Side-chain replacements in a minibinder against prefoldin subunit alpha

The starting design was a 63-residue minibinder that rested two helices and their neighbouring loops against a largely helical surface of prefoldin subunit alpha from Candidatus Pacearchaeota. All structures and binding effects described here were computed, and none was measured.

Target sequence: MKEKNEIDAEKIFQLKLFEKRINELQQQIQVIEEKINEIEYLKNGLDEIENSNDKEILSQIGPGIFVKTKLIENKKVFVDIGSKNICEKSIEEAKEFLTRQIKKIRDVREELVEEIEKIIKNLQEGKF

Starting design: MKSVKLVRDMTEDELMDLFERIYKEGIMSKESTLKLAKLVGQVSGMTPSEIKEFVKRAKKILQ

The binder's N-terminal loop and first helix lay along the target's C-terminal helix, around E117 to Q124. The following loop brought binder M28 against target I22 and L123. The binder's second helix spanned both target helices, with its L39 reaching target L25, Q26, I29 and I116, and its V43 meeting target V113 and I116. Each round made one replacement in the running best binder and was judged against it.

Round 1 tried K38M, and predicted binding was essentially unchanged. The lysine, on the binder's second helix, only grazed target Q26, and methionine did the same. A hydrophobic side chain apparently had little to gain there, so K38 stayed.

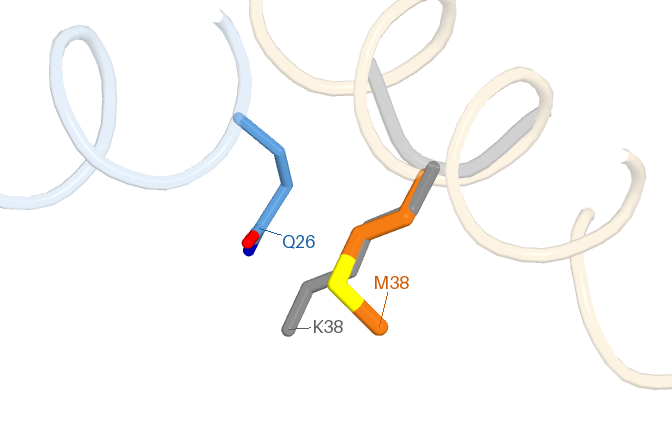
K38M beside target Q26, with the old side chain in gray, the new one in orange and the target in blue. Here and below, any dashes link polar atoms that lie close in one sampled model; the description keeps to bonds found in a majority of the models.

Round 2 tried M10Y, which gave a poorer predicted binder. In the N-terminal loop, methionine had rested on target Q124, and tyrosine reached target I120 as well. However, binder R8 lost its contacts with target I120 and K121 and its hydrogen bond to Q124. The rigid ring may have gained its place at a neighbour's expense, and M10 was retained.

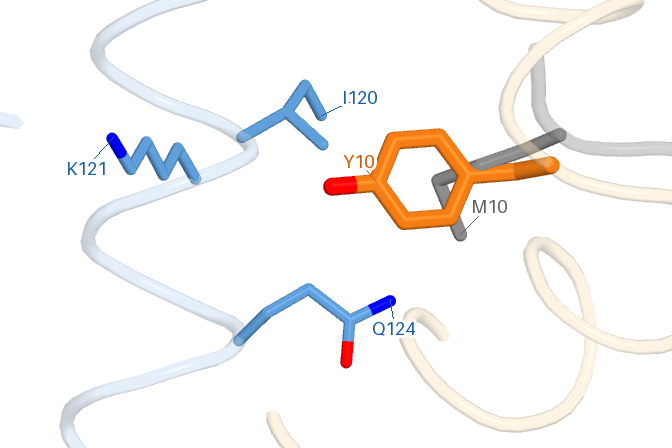
M10Y with target I120, K121 and Q124.

In round 3, the predicted effect of V43D was strongly negative. Valine had sat against target V113 and I116, whereas the aspartate variant could not be placed on the target with confidence. Burying a carboxylate among hydrophobic side chains means stripping away its water, which is the likely cost here. The replacement was dropped.

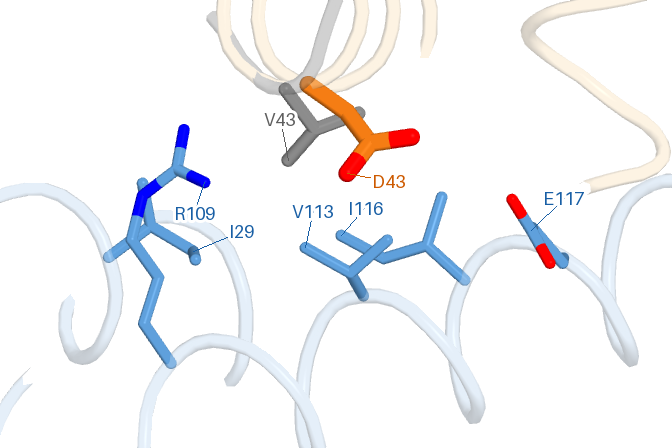
V43D laid onto the earlier design's pose, with target I29, R109, V113, I116 and E117.

Round 4 introduced M28F, and the design was predicted to bind more tightly. Phenylalanine kept the methionine's contacts with target I22 and L123 and added F18 and E19. The broad ring probably covered this mostly hydrophobic patch more fully. Although binder R8 lost its hydrogen bond to target Q124, this became the running best.

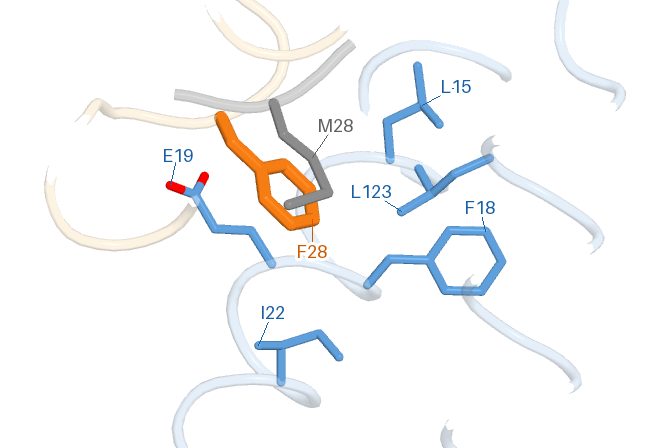
M28F among target L15, F18, E19, I22 and L123.

With I27Q in round 5, predicted binding stayed about level. Glutamine gave up the loop isoleucine's contacts with target L15 and F128 but preserved the backbone hydrogen bond to target K16, which needs no particular side chain. Elsewhere, binder V40 and V43 gained contacts while R8 and Q42 lost some. I27 remained.

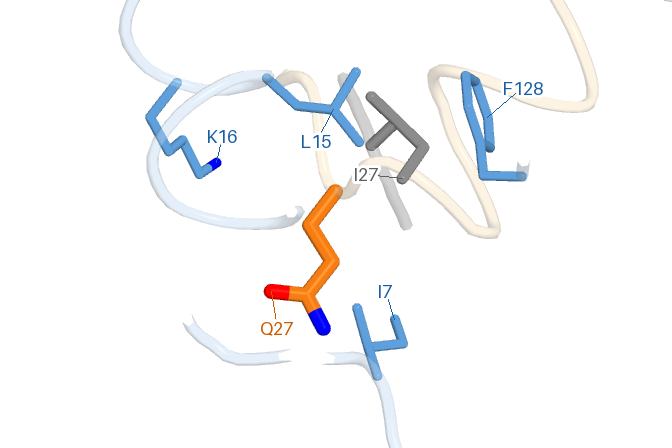
I27Q with target I7, L15, K16 and F128.

Round 6 tested L18R, a far poorer predicted binder. Leucine on the binder's first helix had leaned on target L123, and with arginine no reliable binding arrangement emerged. A long, charged side chain presumably could not be accommodated where the two leucines had met, so L18 was kept.

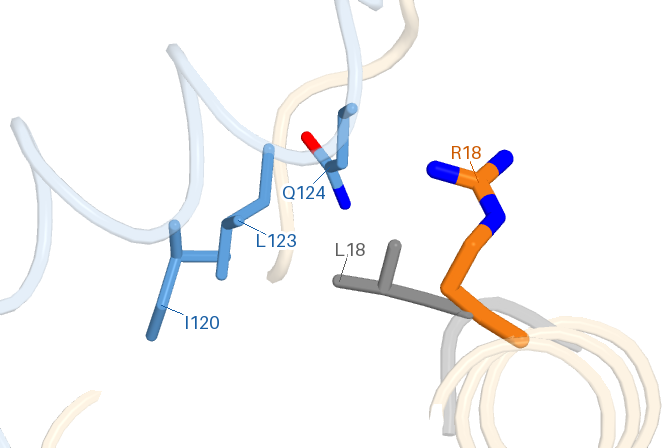
L18R near target I120, L123 and Q124.

Round 7 tested V43I, and the predicted effect was positive. In the running best, valine touched only target V113, while isoleucine, larger by one carbon, also reached I116. Together with the aspartate result, this suggests a site suited to hydrophobic side chains. Farther away, binder V4 settled against target K121, Q124 and E125, and binder R8 left target E117, so the gain may not have been wholly local. I43 was carried forward with F28.

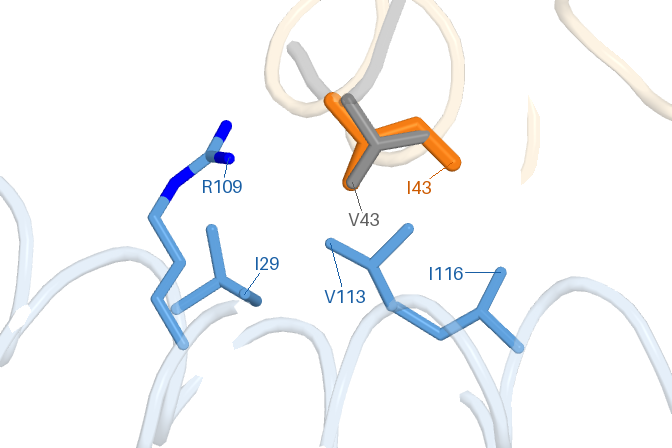
V43I with target I29, R109, V113 and I116.

S3P, in round 8, made no real difference to predicted binding. Serine and proline both lay at the fringe of the interface, scarcely reaching target Q124. Proline restricts the backbone, but that seemed to matter little so near the binder's N-terminus, and S3 stayed.

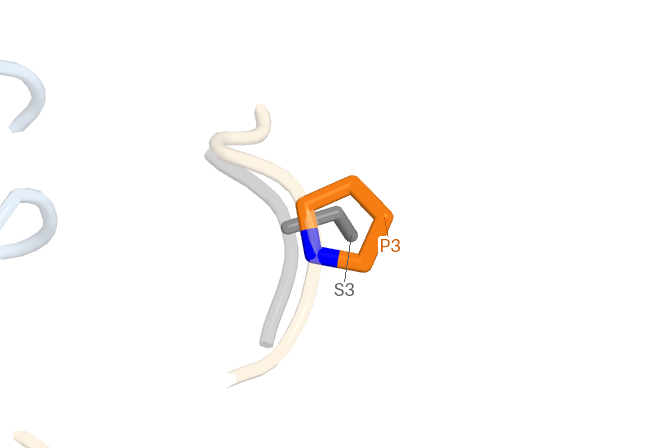
S3P, with no target residue close enough to be drawn.

Round 9 brought I27L, with a neutral predicted effect. Both isomers lay against target L15, so moving the branch point changed little locally. Binder R8 gained a backbone hydrogen bond to target E117, while binder M10 lost touch with target Q124. The running best was unchanged.

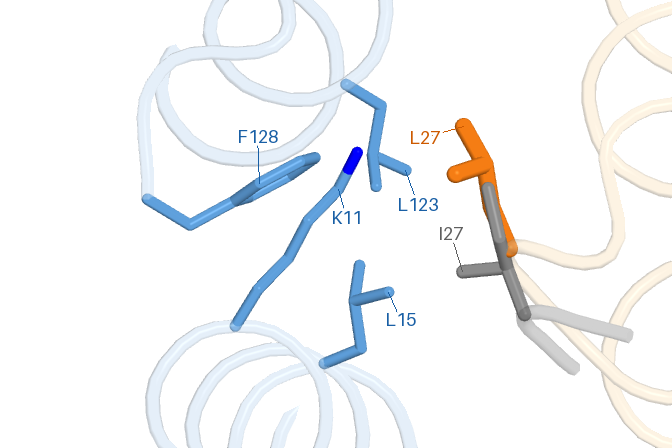
I27L near target K11, L15, L123 and F128.

Round 10 brought F28W, which was predicted to bind better. Tryptophan held on to target F18, E19, I22 and L123, extended to L15 and formed a hydrogen bond with the L15 backbone. Its indole offers a larger surface and an NH donor that phenylalanine lacks, and either could have helped. Binder I27 also gained target I12 and K16, although binder S29 lost a hydrogen bond to target E19. W28 joined I43 in the running best.

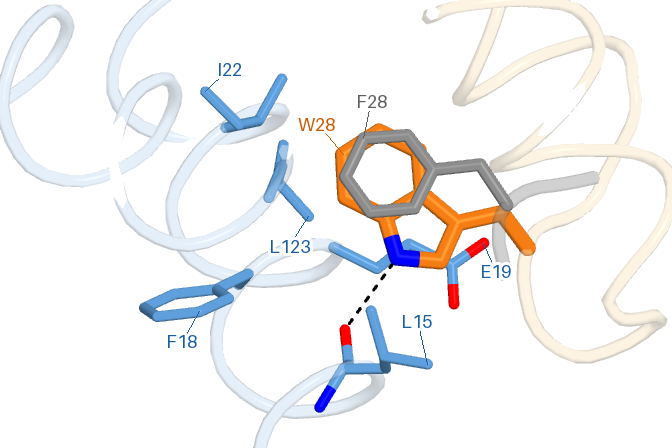
F28W among target L15, F18, E19, I22 and L123.

After W28V in round 11, the design was predicted to bind much more weakly. Of the tryptophan's partners, valine retained only target F18, and binder I27 came away from target I12, L15 and K16. A short side chain probably could not span the patch, and new contacts from binder L18, I27 and K35 did not compensate. W28 stayed.

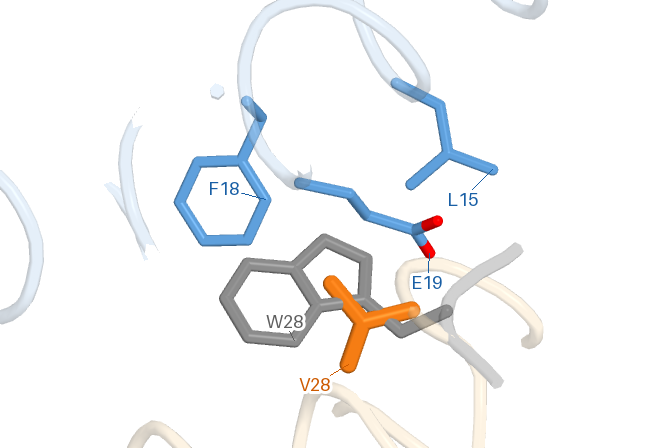
W28V with target L15, F18 and E19, the old binder laid onto the new pose.

Round 12 repeated I27L, now beside W28, and predicted binding was about the same. Leucine made a backbone hydrogen bond to target K16 in place of the isoleucine's packing against I12, L15 and K16. Binder W28 lost its packing against target L15, while binder R21, S29 and Q42 gained contacts. These shifts may have cancelled out, and I27 was kept.

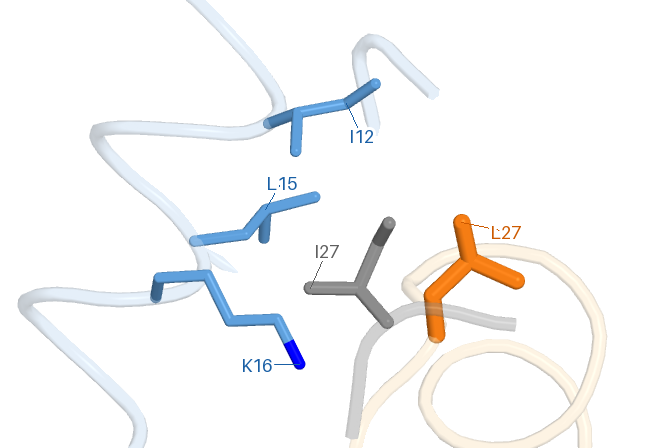
I27L with target I12, L15 and K16.

In round 13, K38R left predicted binding much as it was. Lysine had skimmed target Q26 and Q30, and arginine skimmed only Q26. As with methionine earlier, the position seemed too peripheral to matter, and the replacement was not adopted.

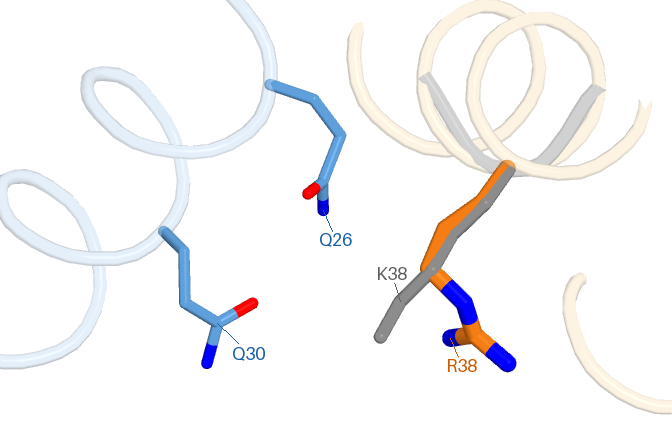
K38R beside target Q26 and Q30.

Round 14 tried K35Q, which was predicted to bind about equally well. Both side chains made only glancing contact from the binder's second helix to target N23 and Q26. The positive charge therefore appeared dispensable, though K35 remained in the running best.

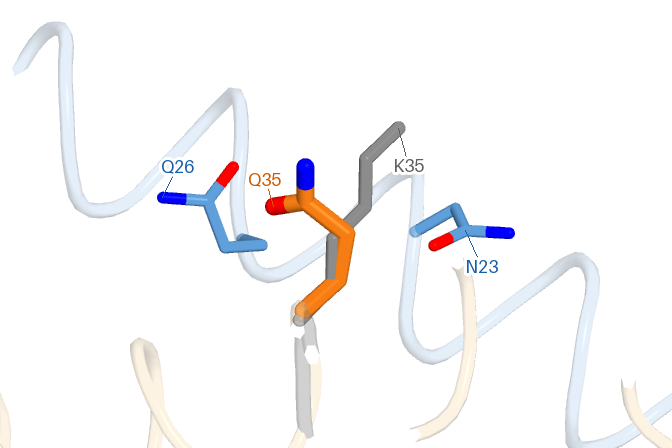
K35Q beside target N23 and Q26.

L39F, in round 15, was predicted to bind far worse. Leucine had nestled among target I22, L25, Q26, I29 and I116, and phenylalanine lost I22 and L25. Nearby, binder Q42 lost its contact with target I29 and its hydrogen bonds to Q30 and R109. The ring was probably the wrong shape for this groove and disturbed the seating of the second helix. L39 was retained.

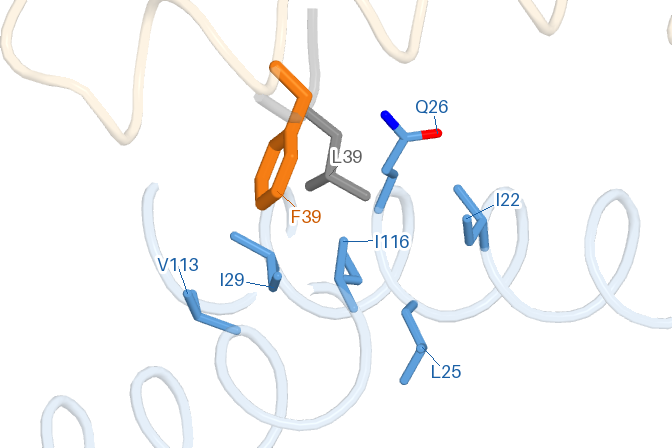
L39F among target I22, L25, Q26, I29, V113 and I116.

Round 16 made the replacement R21K, with no appreciable predicted effect. Arginine on the binder's first helix had only brushed target Q124, whereas lysine lay against target F128. A contact with the target's last residue, outside its helices, may be worth little. R21 stayed.

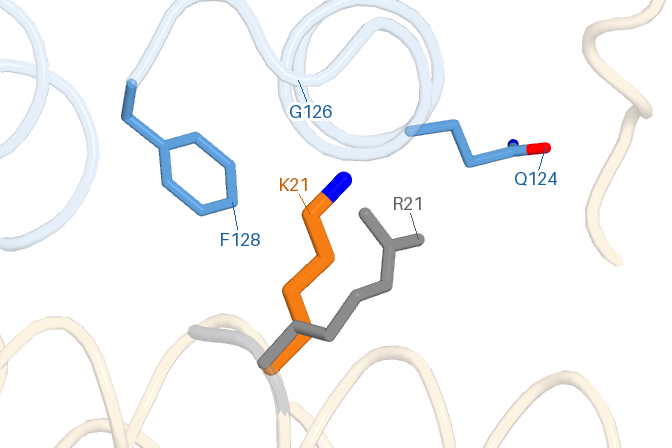
R21K near target Q124, G126 and F128.

In round 17, W28L produced a much poorer predicted binder. Leucine reached target E19 and I22 but lost F18, L123 and L15, including the hydrogen bond. Binder I27 again lost its target partners, and a restored hydrogen bond from binder S29 to target E19 did not make up the difference. Hydrophobic character alone seemed insufficient, and leucine was not kept.

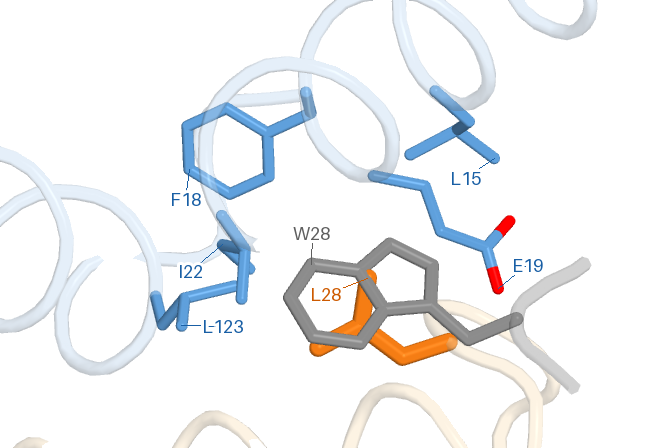
W28L among target L15, F18, E19, I22 and L123.

Round 18 tested L6K, and predicted binding held steady. Leucine in the N-terminal loop had rested against target E117, and lysine hardly reached it despite their opposite charges. Binder Q42 gained a contact with target E33, but the running best kept L6.

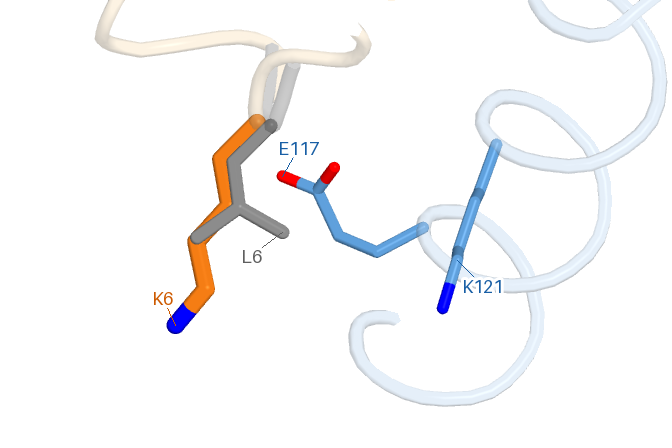
L6K near target E117 and K121.

Round 19 tested W28R, and the predicted effect was strongly negative. Tryptophan had bridged from target L15 and F18 across to L123, but the arginine variant had no dependable modelled position. Arginine can also donate hydrogen bonds, yet its charge and flexibility probably suited this largely hydrophobic patch poorly, even with target E19 nearby. It was discarded.

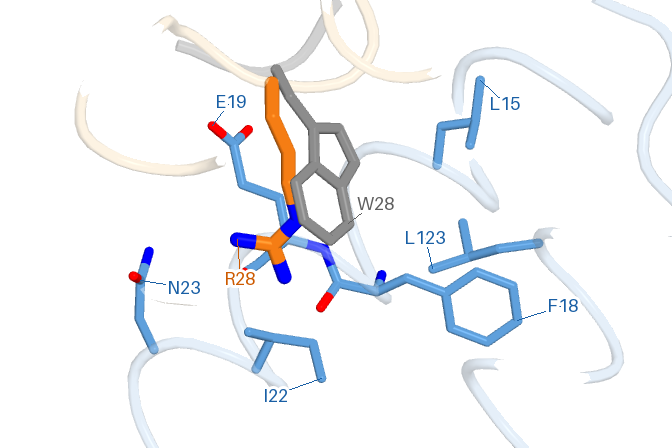
W28R laid onto the earlier design's pose, with target L15, F18, E19, I22, N23 and L123.

The best design overall was the one from round 10, which differed from the start by M28W and V43I. It was predicted to bind far better than the starting design, with a confidently modelled interface.

Final design: MKSVKLVRDMTEDELMDLFERIYKEGIWSKESTLKLAKLVGQISGMTPSEIKEFVKRAKKILQ

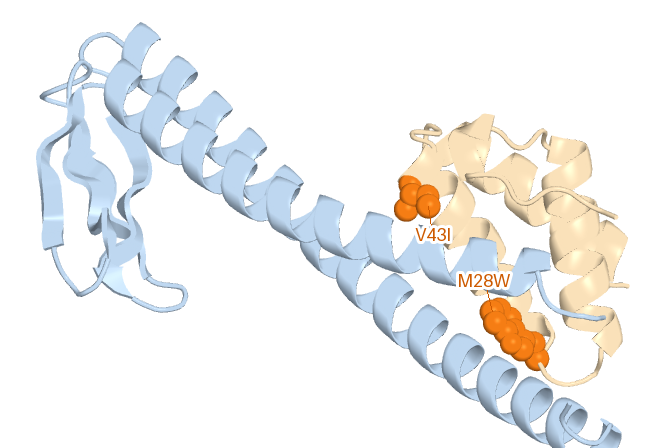
The final complex, with the target in pale blue, the binder in pale orange and the side chains that differ from the start as orange spheres.

For this target, the predictions favor well-fitted hydrophobic side chains at binder positions 18, 28, 39 and 43. Position 28 did best with a large aromatic, particularly tryptophan, covering target L15, F18, E19, I22 and L123 and hydrogen bonding to the L15 backbone. Position 43 preferred isoleucine against target V113 and I116. Leucine suited position 39, between the target helices, and position 18, against target L123, although only one alternative was tried at each.

Binder positions 3, 6, 21, 27, 35 and 38 tolerated the replacements tried without a predicted gain. The predictions argue against charged side chains at binder positions 18, 28 and 43, smaller aliphatic ones at 28, and aromatic rings at 39 or, less severely, at 10.